# Computed Variants of a Minibinder Against the Mycoplasma Ribonuclease P Protein Component

The target was the ribonuclease P protein component from Mycoplasma.

Target sequence: MKKIYRLRKNWEFDKVLNNGKGDFLINKQLIVYFRKSKYHRVGLTVPKKFAIATQRNYFKRQLKAILREVNITDLLYDFVLIVRKDFINTSFQHKLNETKKLFEKFRKNEKK

Starting binder sequence: NPAEPWKRYSKTTSPRDLIEVWLIQLENLGVISERQRERIMKRVKNYSDKELAIVIYILDILLDIARAQ

Backbone model:
Amino acid sequence: MKKIYRLRKNWEFDKVLNNGKGDFLINKQLIVYFRKSKYHRVGLTVPKKFAIATQRNYFKRQLKAILREVNITDLLYDFVLIVRKDFINTSFQHKLNETKKLFEKFRKNEKK
Amino acid sequence: NPAEPWKRYSKTTSPRDLIEVWLIQLENLGVISERQRERIMKRVKNYSDKELAIVIYILDILLDIARAQ
């Protein structure tokens, strides 16, 4: 199992987000901004309007578990994952399946 | 390029997905409410590519204005 390296500092997030105009993919659960990089790193965001701090940490842990199952550590990108409202309200298995589909689409798009 | 202006932001993103994400960003900045975003998305659902291009052009400007505040 490969360790998932994290974006930590605000400027690292800002670089990927590019004032909201960065490259992204979206489904009902996530907005996934991405930027090519020499490393694989992931930033996780749960908007405060959806949950209090303890719940946000719980959803971040769910996201980490999902990312381990999706197996994206070979992708040399900085990713910023932003949780949407529907993520909060659906089962872990549903979130996992939809995230797998989203990164399959990402790989297909990036091969072109 | 002028016929499909959203392609300068992503070659693979649909114009409706681009509008949705940019509206979410405006909502997060407090420019619009969740209800307003939902109404806009319903309204653009059946827009032509030309109409979507106009919406995207305006949203690009709105994001710049909102971020400058």

Every structure and every outcome below is a prediction model's view of the interface, not a laboratory measurement.

## 1. T12E and D17F

With T12E and D17F made together, computed binding stayed level with the parent, here the starting design, which was kept. In the parent, binder T12, in a loop, packed against target N109 and hydrogen-bonded to it, while D17, in helix 1, packed against target I26. E12 kept only the hydrogen bond, and F17 made slight contact with target F24. Binder Y9 newly reached target K21, D23 and F24, which may have offset the losses.

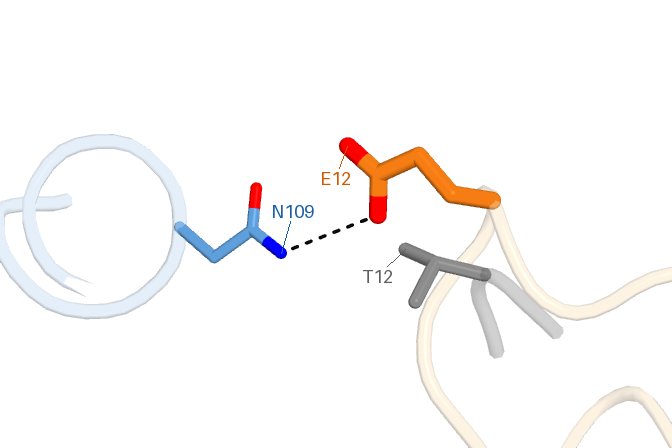
T12E in the binder, with target residue N109 drawn; the old side chain is gray, the new one orange and the target's residues blue. Each close-up shows one of several predicted models, with close polar atoms joined by dashes; the description keeps to bonds found in a majority of the models.

## 2. W22D and E34W

The variant carrying W22D and E34W scored far below the parent, which was retained. Binder W22, in helix 1, had packed against target K21, and E34, in helix 2, had formed a salt bridge with target K85. Neither new side chain was placed with confidence, so no replacement contacts can be read. Part of the loss may lie in E34W, since neutral tryptophan cannot pair with the charge of K85.

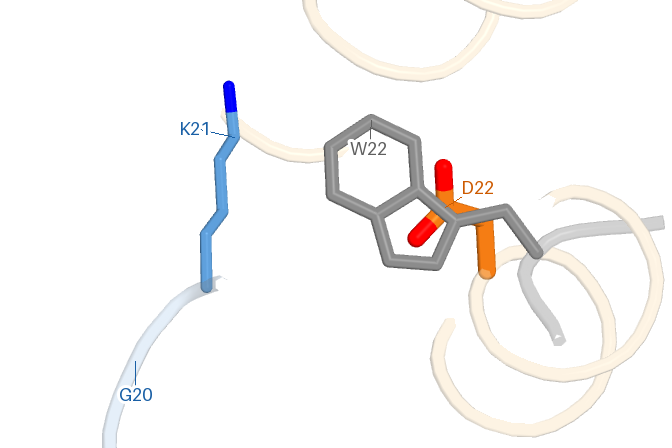
W22D in the binder, with target residues G20 and K21.

## 3. T13L and E20W

T13L and E20W together made a variant far inferior to the parent by the score, and the parent stood. Binder T13, in the loop before helix 1, had packed against target F24. E20, in helix 1, had packed against target I26 and paired with the charge of target R84. The model gave no reliable placement for L13 or W20. Losing the negative charge opposite R84 probably hurt, but the two changes were not separated.

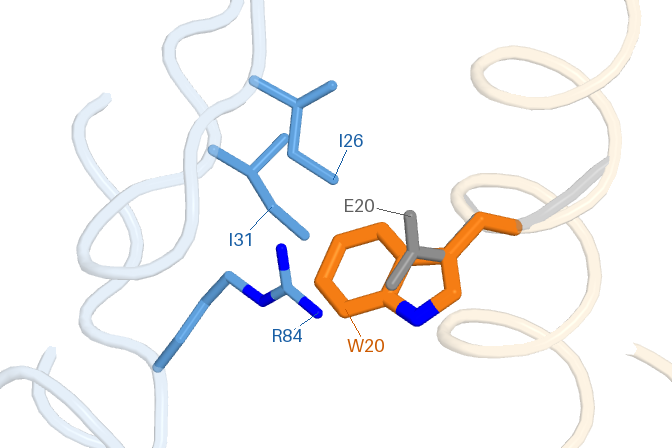
E20W in the binder, with target residues I26, I31 and R84.

## 4. L18F and R67E

Computed binding went down when L18F and R67E were combined, so the parent was unchanged. F18, in helix 1, still packed against target F24, as L18 had. At the far end of helix 3, R67 had packed against target N19 and hydrogen-bonded to its backbone; E67 kept the packing alone. That missing hydrogen bond may have contributed, even though binder Y9 gained packing against target K21.

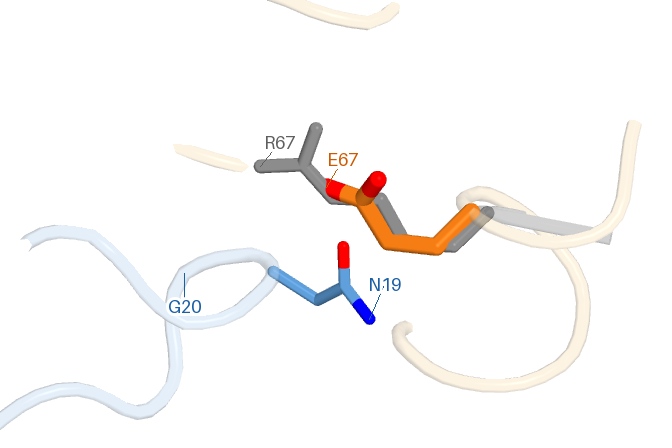
R67E in the binder, with target residues N19 and G20.

## 5. D60N

D60N, a single change in helix 3, scored about the same as the parent and was not carried forward. D60 had formed a salt bridge with target K21, and its backbone had hydrogen-bonded to the same lysine. N60 kept the backbone contact and replaced the salt bridge with a side-chain hydrogen bond. Asparagine is neutral but polar, so this exchange plausibly preserved most of the interaction.

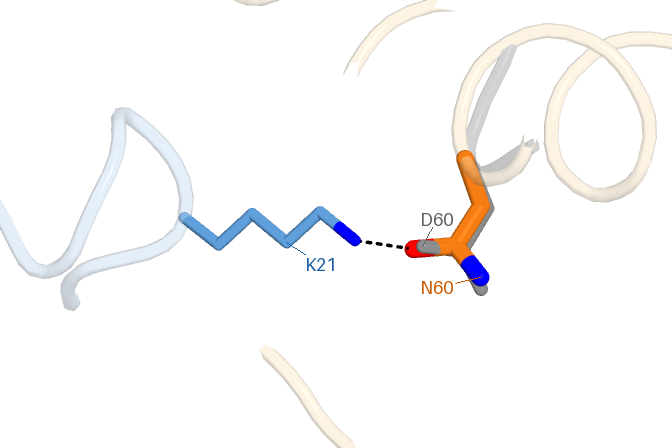
D60N in the binder, with target residue K21.

## 6. I24E and I54L

The variant with I24E and I54L was superior to the parent by the score and became the new parent. In helix 1, I24 had packed against target I31; E24 kept that contact and added packing and a salt bridge with target R84. Position 54, in helix 3, had no steady target contact before or after. Binder Q25 lost its contacts with target G20 and Y33, while N28 gained packing against P47. The new charge pairing may have helped, but the credit cannot be divided between the changes.

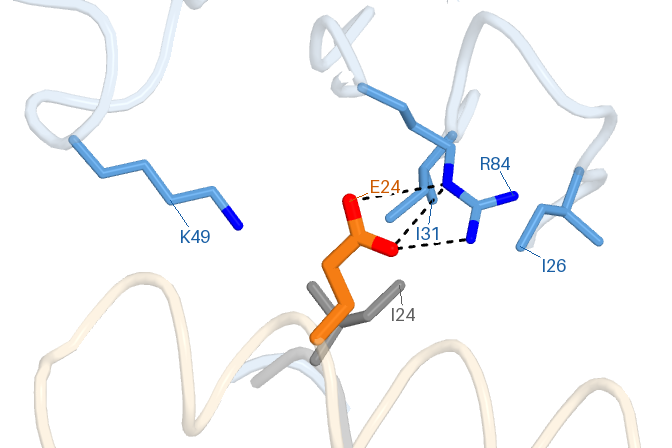
I24E in the binder, with target residues I26, I31, K49 and R84.

## 7. T12Y and L18V

T12Y and L18V left computed binding essentially unchanged, and the parent was kept. Its T12 made only slight contact with target N109. Y12 reached much further, packing against target L25, F34, N109 and E110 and hydrogen-bonding to E110. V18 still packed against target F24. The contacts do not show why the broader reach of Y12 brought no net gain.

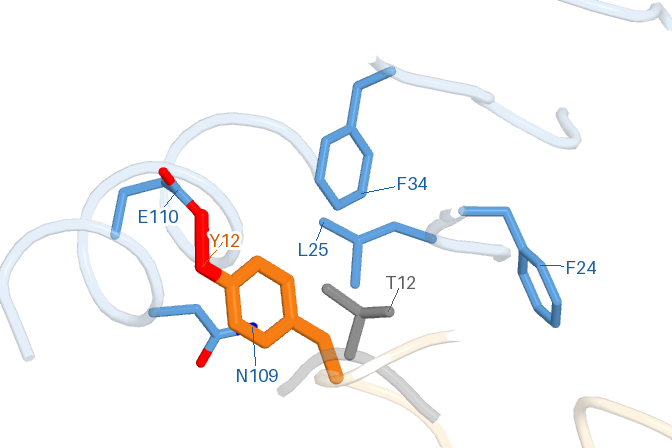
T12Y in the binder, with target residues F24, L25, F34, N109 and E110.

## 8. K11R and D64E

With K11R and D64E, the variant scored below the parent, which remained in place. K11, in a loop, had made no steady target contact; R11 formed salt bridges with target D23 and E110, and its backbone hydrogen-bonded to D23. In helix 3, D64 had paired with target K21, but E64 scarcely met it. Elsewhere, binder E24, E27 and N28 lost packing against target I31, K49 and P47. Those losses may have outweighed the new pairings.

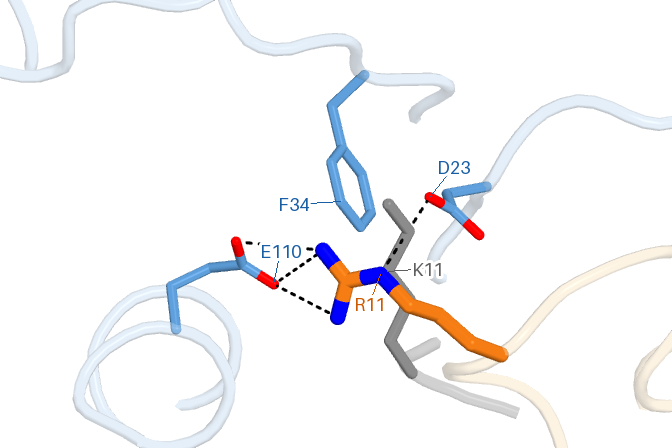
K11R in the binder, with target residues D23, F34 and E110.

## 9. S33T and R67H

Computed binding went up with S33T and R67H, and this variant became the parent. Position 33, in the loop before helix 2, touched nothing steadily on the target with either residue. At position 67, histidine packed against target N19 just as arginine had. The recorded contacts therefore do not explain the improvement, and neither change can be credited alone.

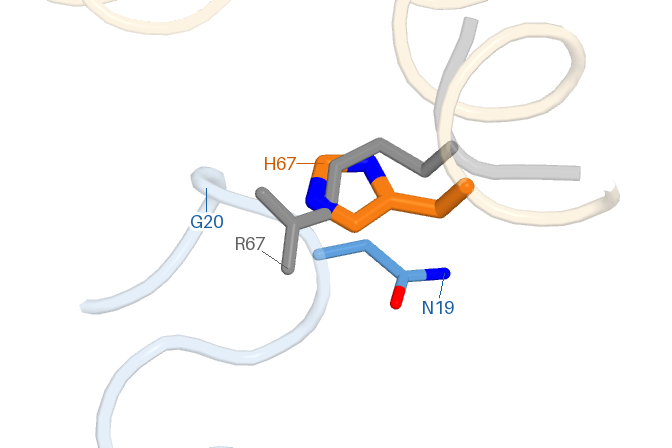
R67H in the binder, with target residues N19 and G20.

## 10. E24R and Q25E

E24R and Q25E together scored far below the parent, which was kept. E24 had formed a salt bridge with target R84, whereas R24 sat close to the like charges of target K49 and R84. Q25 had packed against and hydrogen-bonded to target Y33; E25 packed against N19 and G20 instead. Binder N28 also lost its contacts with P47 and K49. Repulsion around R24 is a likely contributor.

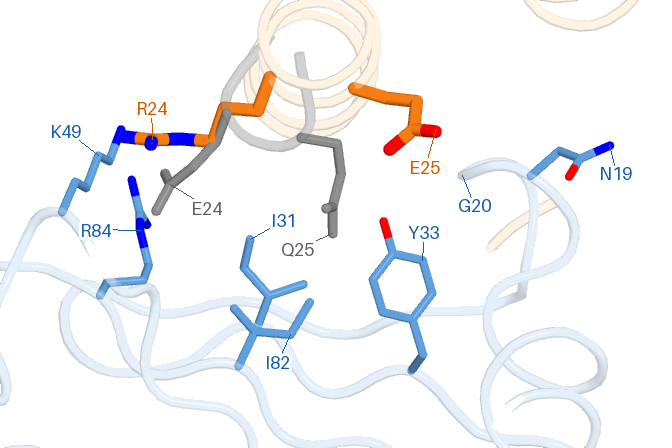
E24R and Q25E in the binder, with target residues N19, G20, I31, Y33, K49, I82 and R84.

## 11. E24I

E24I, made alone, was superior to the parent by the score and was carried forward. It restored the starting residue at position 24 while keeping L54, T33 and H67. I24 gave up the salt bridge with target R84 but still packed against target I31 and R84. Binder Y9 also gained packing against target D23 and F24 and a hydrogen bond to the backbone of K21. Isoleucine's greasy side chain may simply suit I31 better than a charged one.

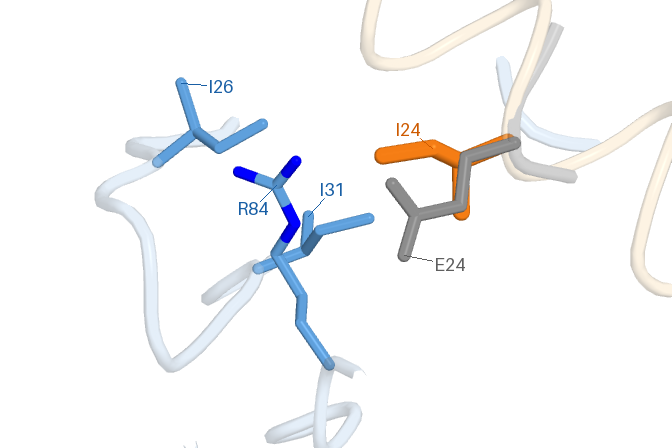
E24I in the binder, with target residues I26, I31 and R84.

## 12. W22Y and L18I

W22Y and L18I produced a variant level with the parent, so nothing was carried forward. W22 had packed against target K21 and hydrogen-bonded to the backbone of target G20; Y22 kept only the packing. I18 still packed against target F24. Tyrosine is also aromatic, which may be why the contact with K21 survived. Binder R8 gained a hydrogen bond to the backbone of K21.

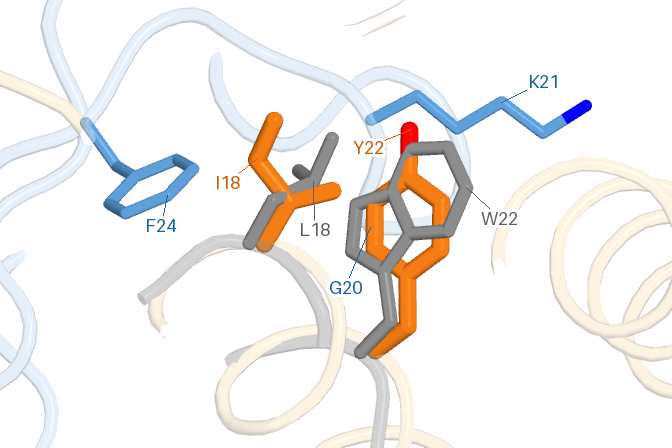
W22Y and L18I in the binder, with target residues G20, K21 and F24.

## 13. E20L and V21A

Computed binding went down sharply with E20L and V21A, and the parent was retained. L20 still packed against target I26 but lost the salt bridge with R84. V21, which had packed against target F24, I26 and I31, became A21, which met F24 alone. Binder Y9 also lost its contacts with K21, D23 and F24. Alanine's smaller side chain probably left the greasy patch poorly filled.

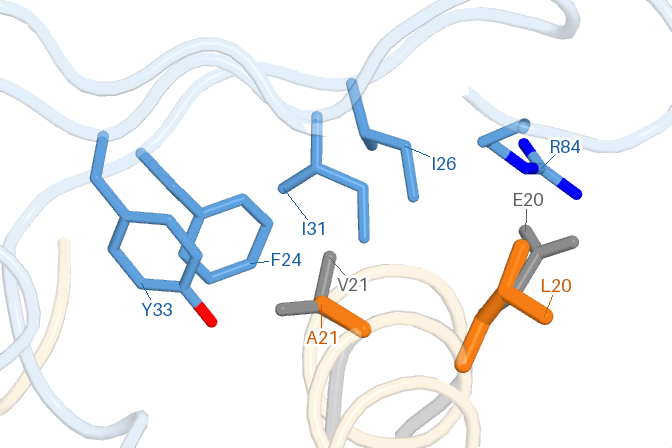
V21A and E20L in the binder, with target residues F24, I26, I31, Y33 and R84.

## 14. V21S

V21S, a single change, was far inferior to the parent by the score, and the parent stayed. S21 kept packing against target F24 but lost I26 and I31, and the Y9 contacts disappeared again. With no second change involved, the drop belongs to position 21. Serine is smaller and more polar than valine, a poor match for two isoleucines.

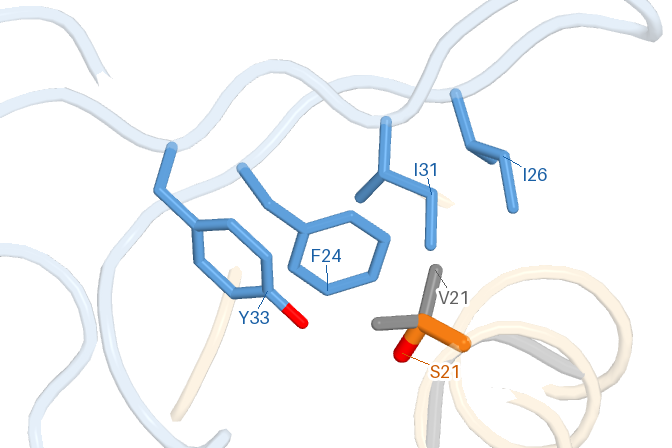
V21S in the binder, with target residues F24, I26, I31 and Y33.

## 15. Y9A and H67R

The variant with Y9A and H67R scored far below the parent and was set aside. Y9, in a loop, had packed against target K21, D23 and F24 and hydrogen-bonded to the backbone of K21; A9 had no steady target contact. R67 packed against target N19, as H67 had. Nearby, binder R8 gained a salt bridge with D23 and hydrogen bonds to the backbones of K21 and G22. These apparently did not make up for the lost aromatic side chain.

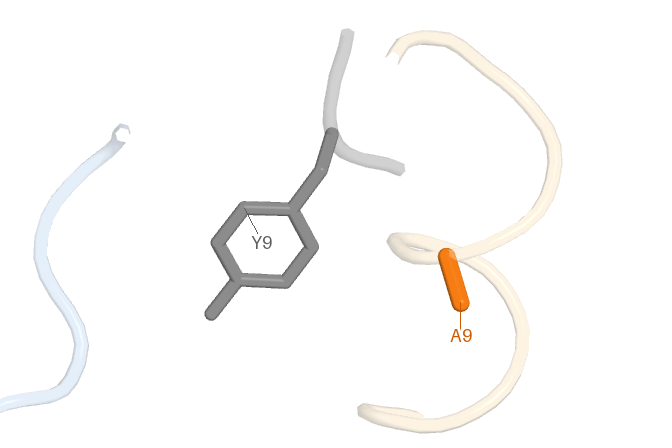
Y9A in the binder, with no target residue close enough to be drawn.

## 16. D17S and E27D

D17S and E27D together sent computed binding far down, leaving the parent in place. D17 had packed against target I26, while S17 only grazed F24 and I26. D27 kept the salt bridge with target K49 but not the packing, perhaps because aspartate is shorter than glutamate. Y9 lost its target contacts here too.

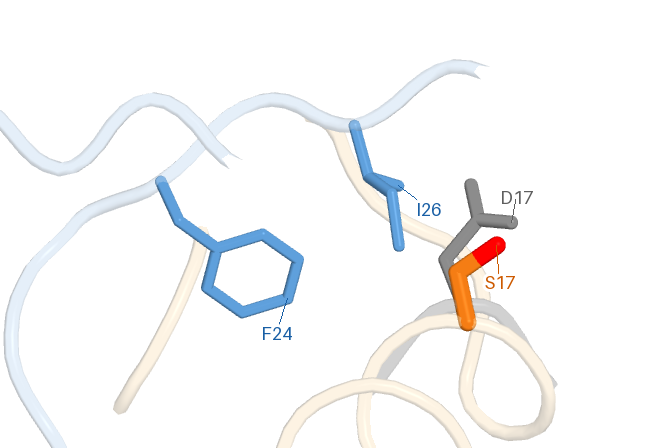
D17S in the binder, with target residues F24 and I26.

## 17. D17S and L63W

With D17S and L63W, the variant scored far below the parent, which was kept. S17 again made only marginal contact, this time with target F24. In helix 3, L63 had packed against target K21; W63 turned to N19 and G20, with hydrogen bonds to N19's side chain and backbone. The Y9 contacts were lost, which may have outweighed what tryptophan gained.

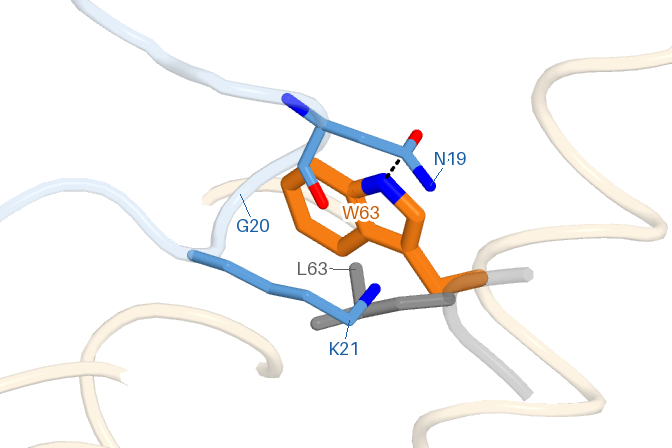
L63W in the binder, with target residues N19, G20 and K21.

## 18. I24F and N28L

I24F and N28L gave a variant inferior to the parent, which was not replaced. Binder F24 packed against target I31, F50 and I82 but left R84. L28 kept its packing against target P47 but lost the hydrogen bond to K49, which a leucine side chain cannot make. That loss, along with the missing Y9 contacts, may have outweighed the added greasy packing.

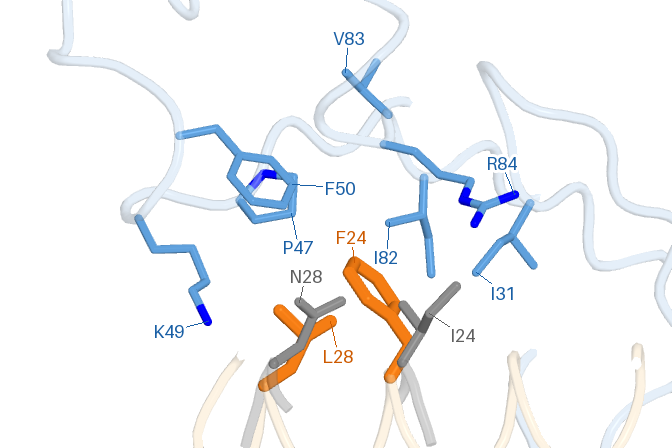
I24F and N28L in the binder, with target residues I31, P47, K49, F50, I82, V83 and R84.

## 19. V21W and E27W

V21W and E27W left the variant far below the parent by the score, and the parent was kept. V21 had packed against target F24, I26 and I31, and E27 had packed against and paired with target K49. Neither tryptophan was placed with confidence. Tryptophan is much bulkier than valine and lacks glutamate's charge, so either change could have contributed.

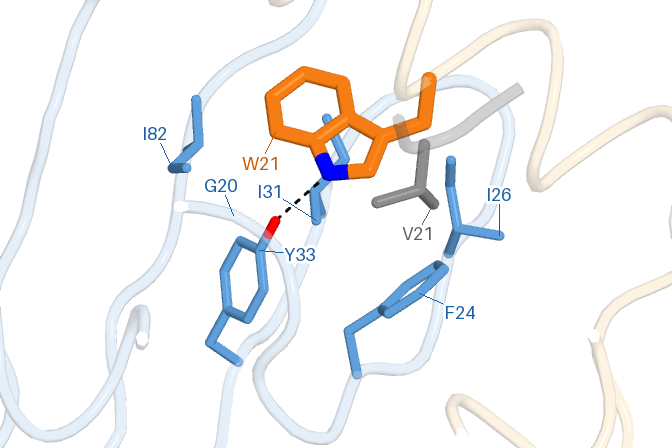
V21W in the binder, with target residues G20, F24, I26, I31, Y33 and I82.

## Final design

The best design overall was the E24I variant from section 11. It differed from the start by S33T, I54L and R67H, and its computed binding was far superior.

Final binder sequence: NPAEPWKRYSKTTSPRDLIEVWLIQLENLGVITERQRERIMKRVKNYSDKELALVIYILDILLDIAHAQ

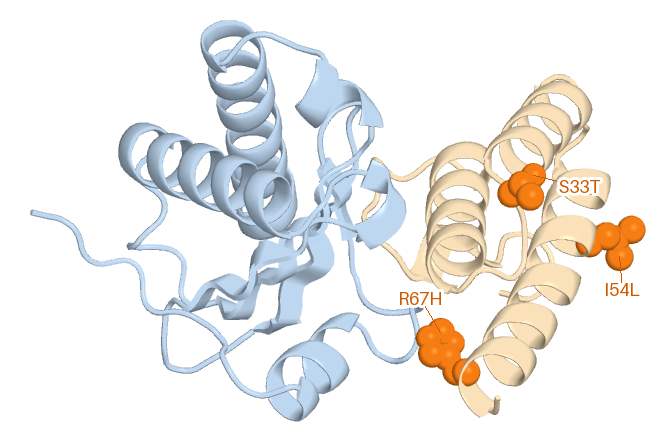
The whole final complex, with the target pale blue, the binder pale orange and the side chains that differ from the start shown as orange spheres.

## What this target wants from a binder

The predictions favored a greasy center in helix 1. V21 met target F24, I26 and I31, and serine alone was far worse there; alanine and tryptophan also failed, though in pairs. At position 24, isoleucine directly outscored glutamate. Arginine and phenylalanine fell short there in paired variants. L18 packed against target F24, and isoleucine or valine appeared tolerable.

Around this center, the target is rich in positive charge. Acidic E20, E27, E34, D60 and D64 faced target R84, K49, K85 and K21, so negative side chains, or at least polar ones, are favored. D60N held level, while adding positive charge near K49 and R84 looked risky.

At the edge, an aromatic residue at position 9 is favored for reaching K21, D23 and F24, though Y9A was tested only with H67R. An aromatic residue at position 22 also seems suitable beside K21. N28 is worth keeping for its hydrogen bond to K49, although its replacement was also paired. D17S accompanied two large losses, but its own effect remains unresolved, as do the separate contributions of S33T, I54L and R67H.

The predictions advise against shrinking or overfilling the V21 site, and against counting new contacts as gains without checking what was lost elsewhere.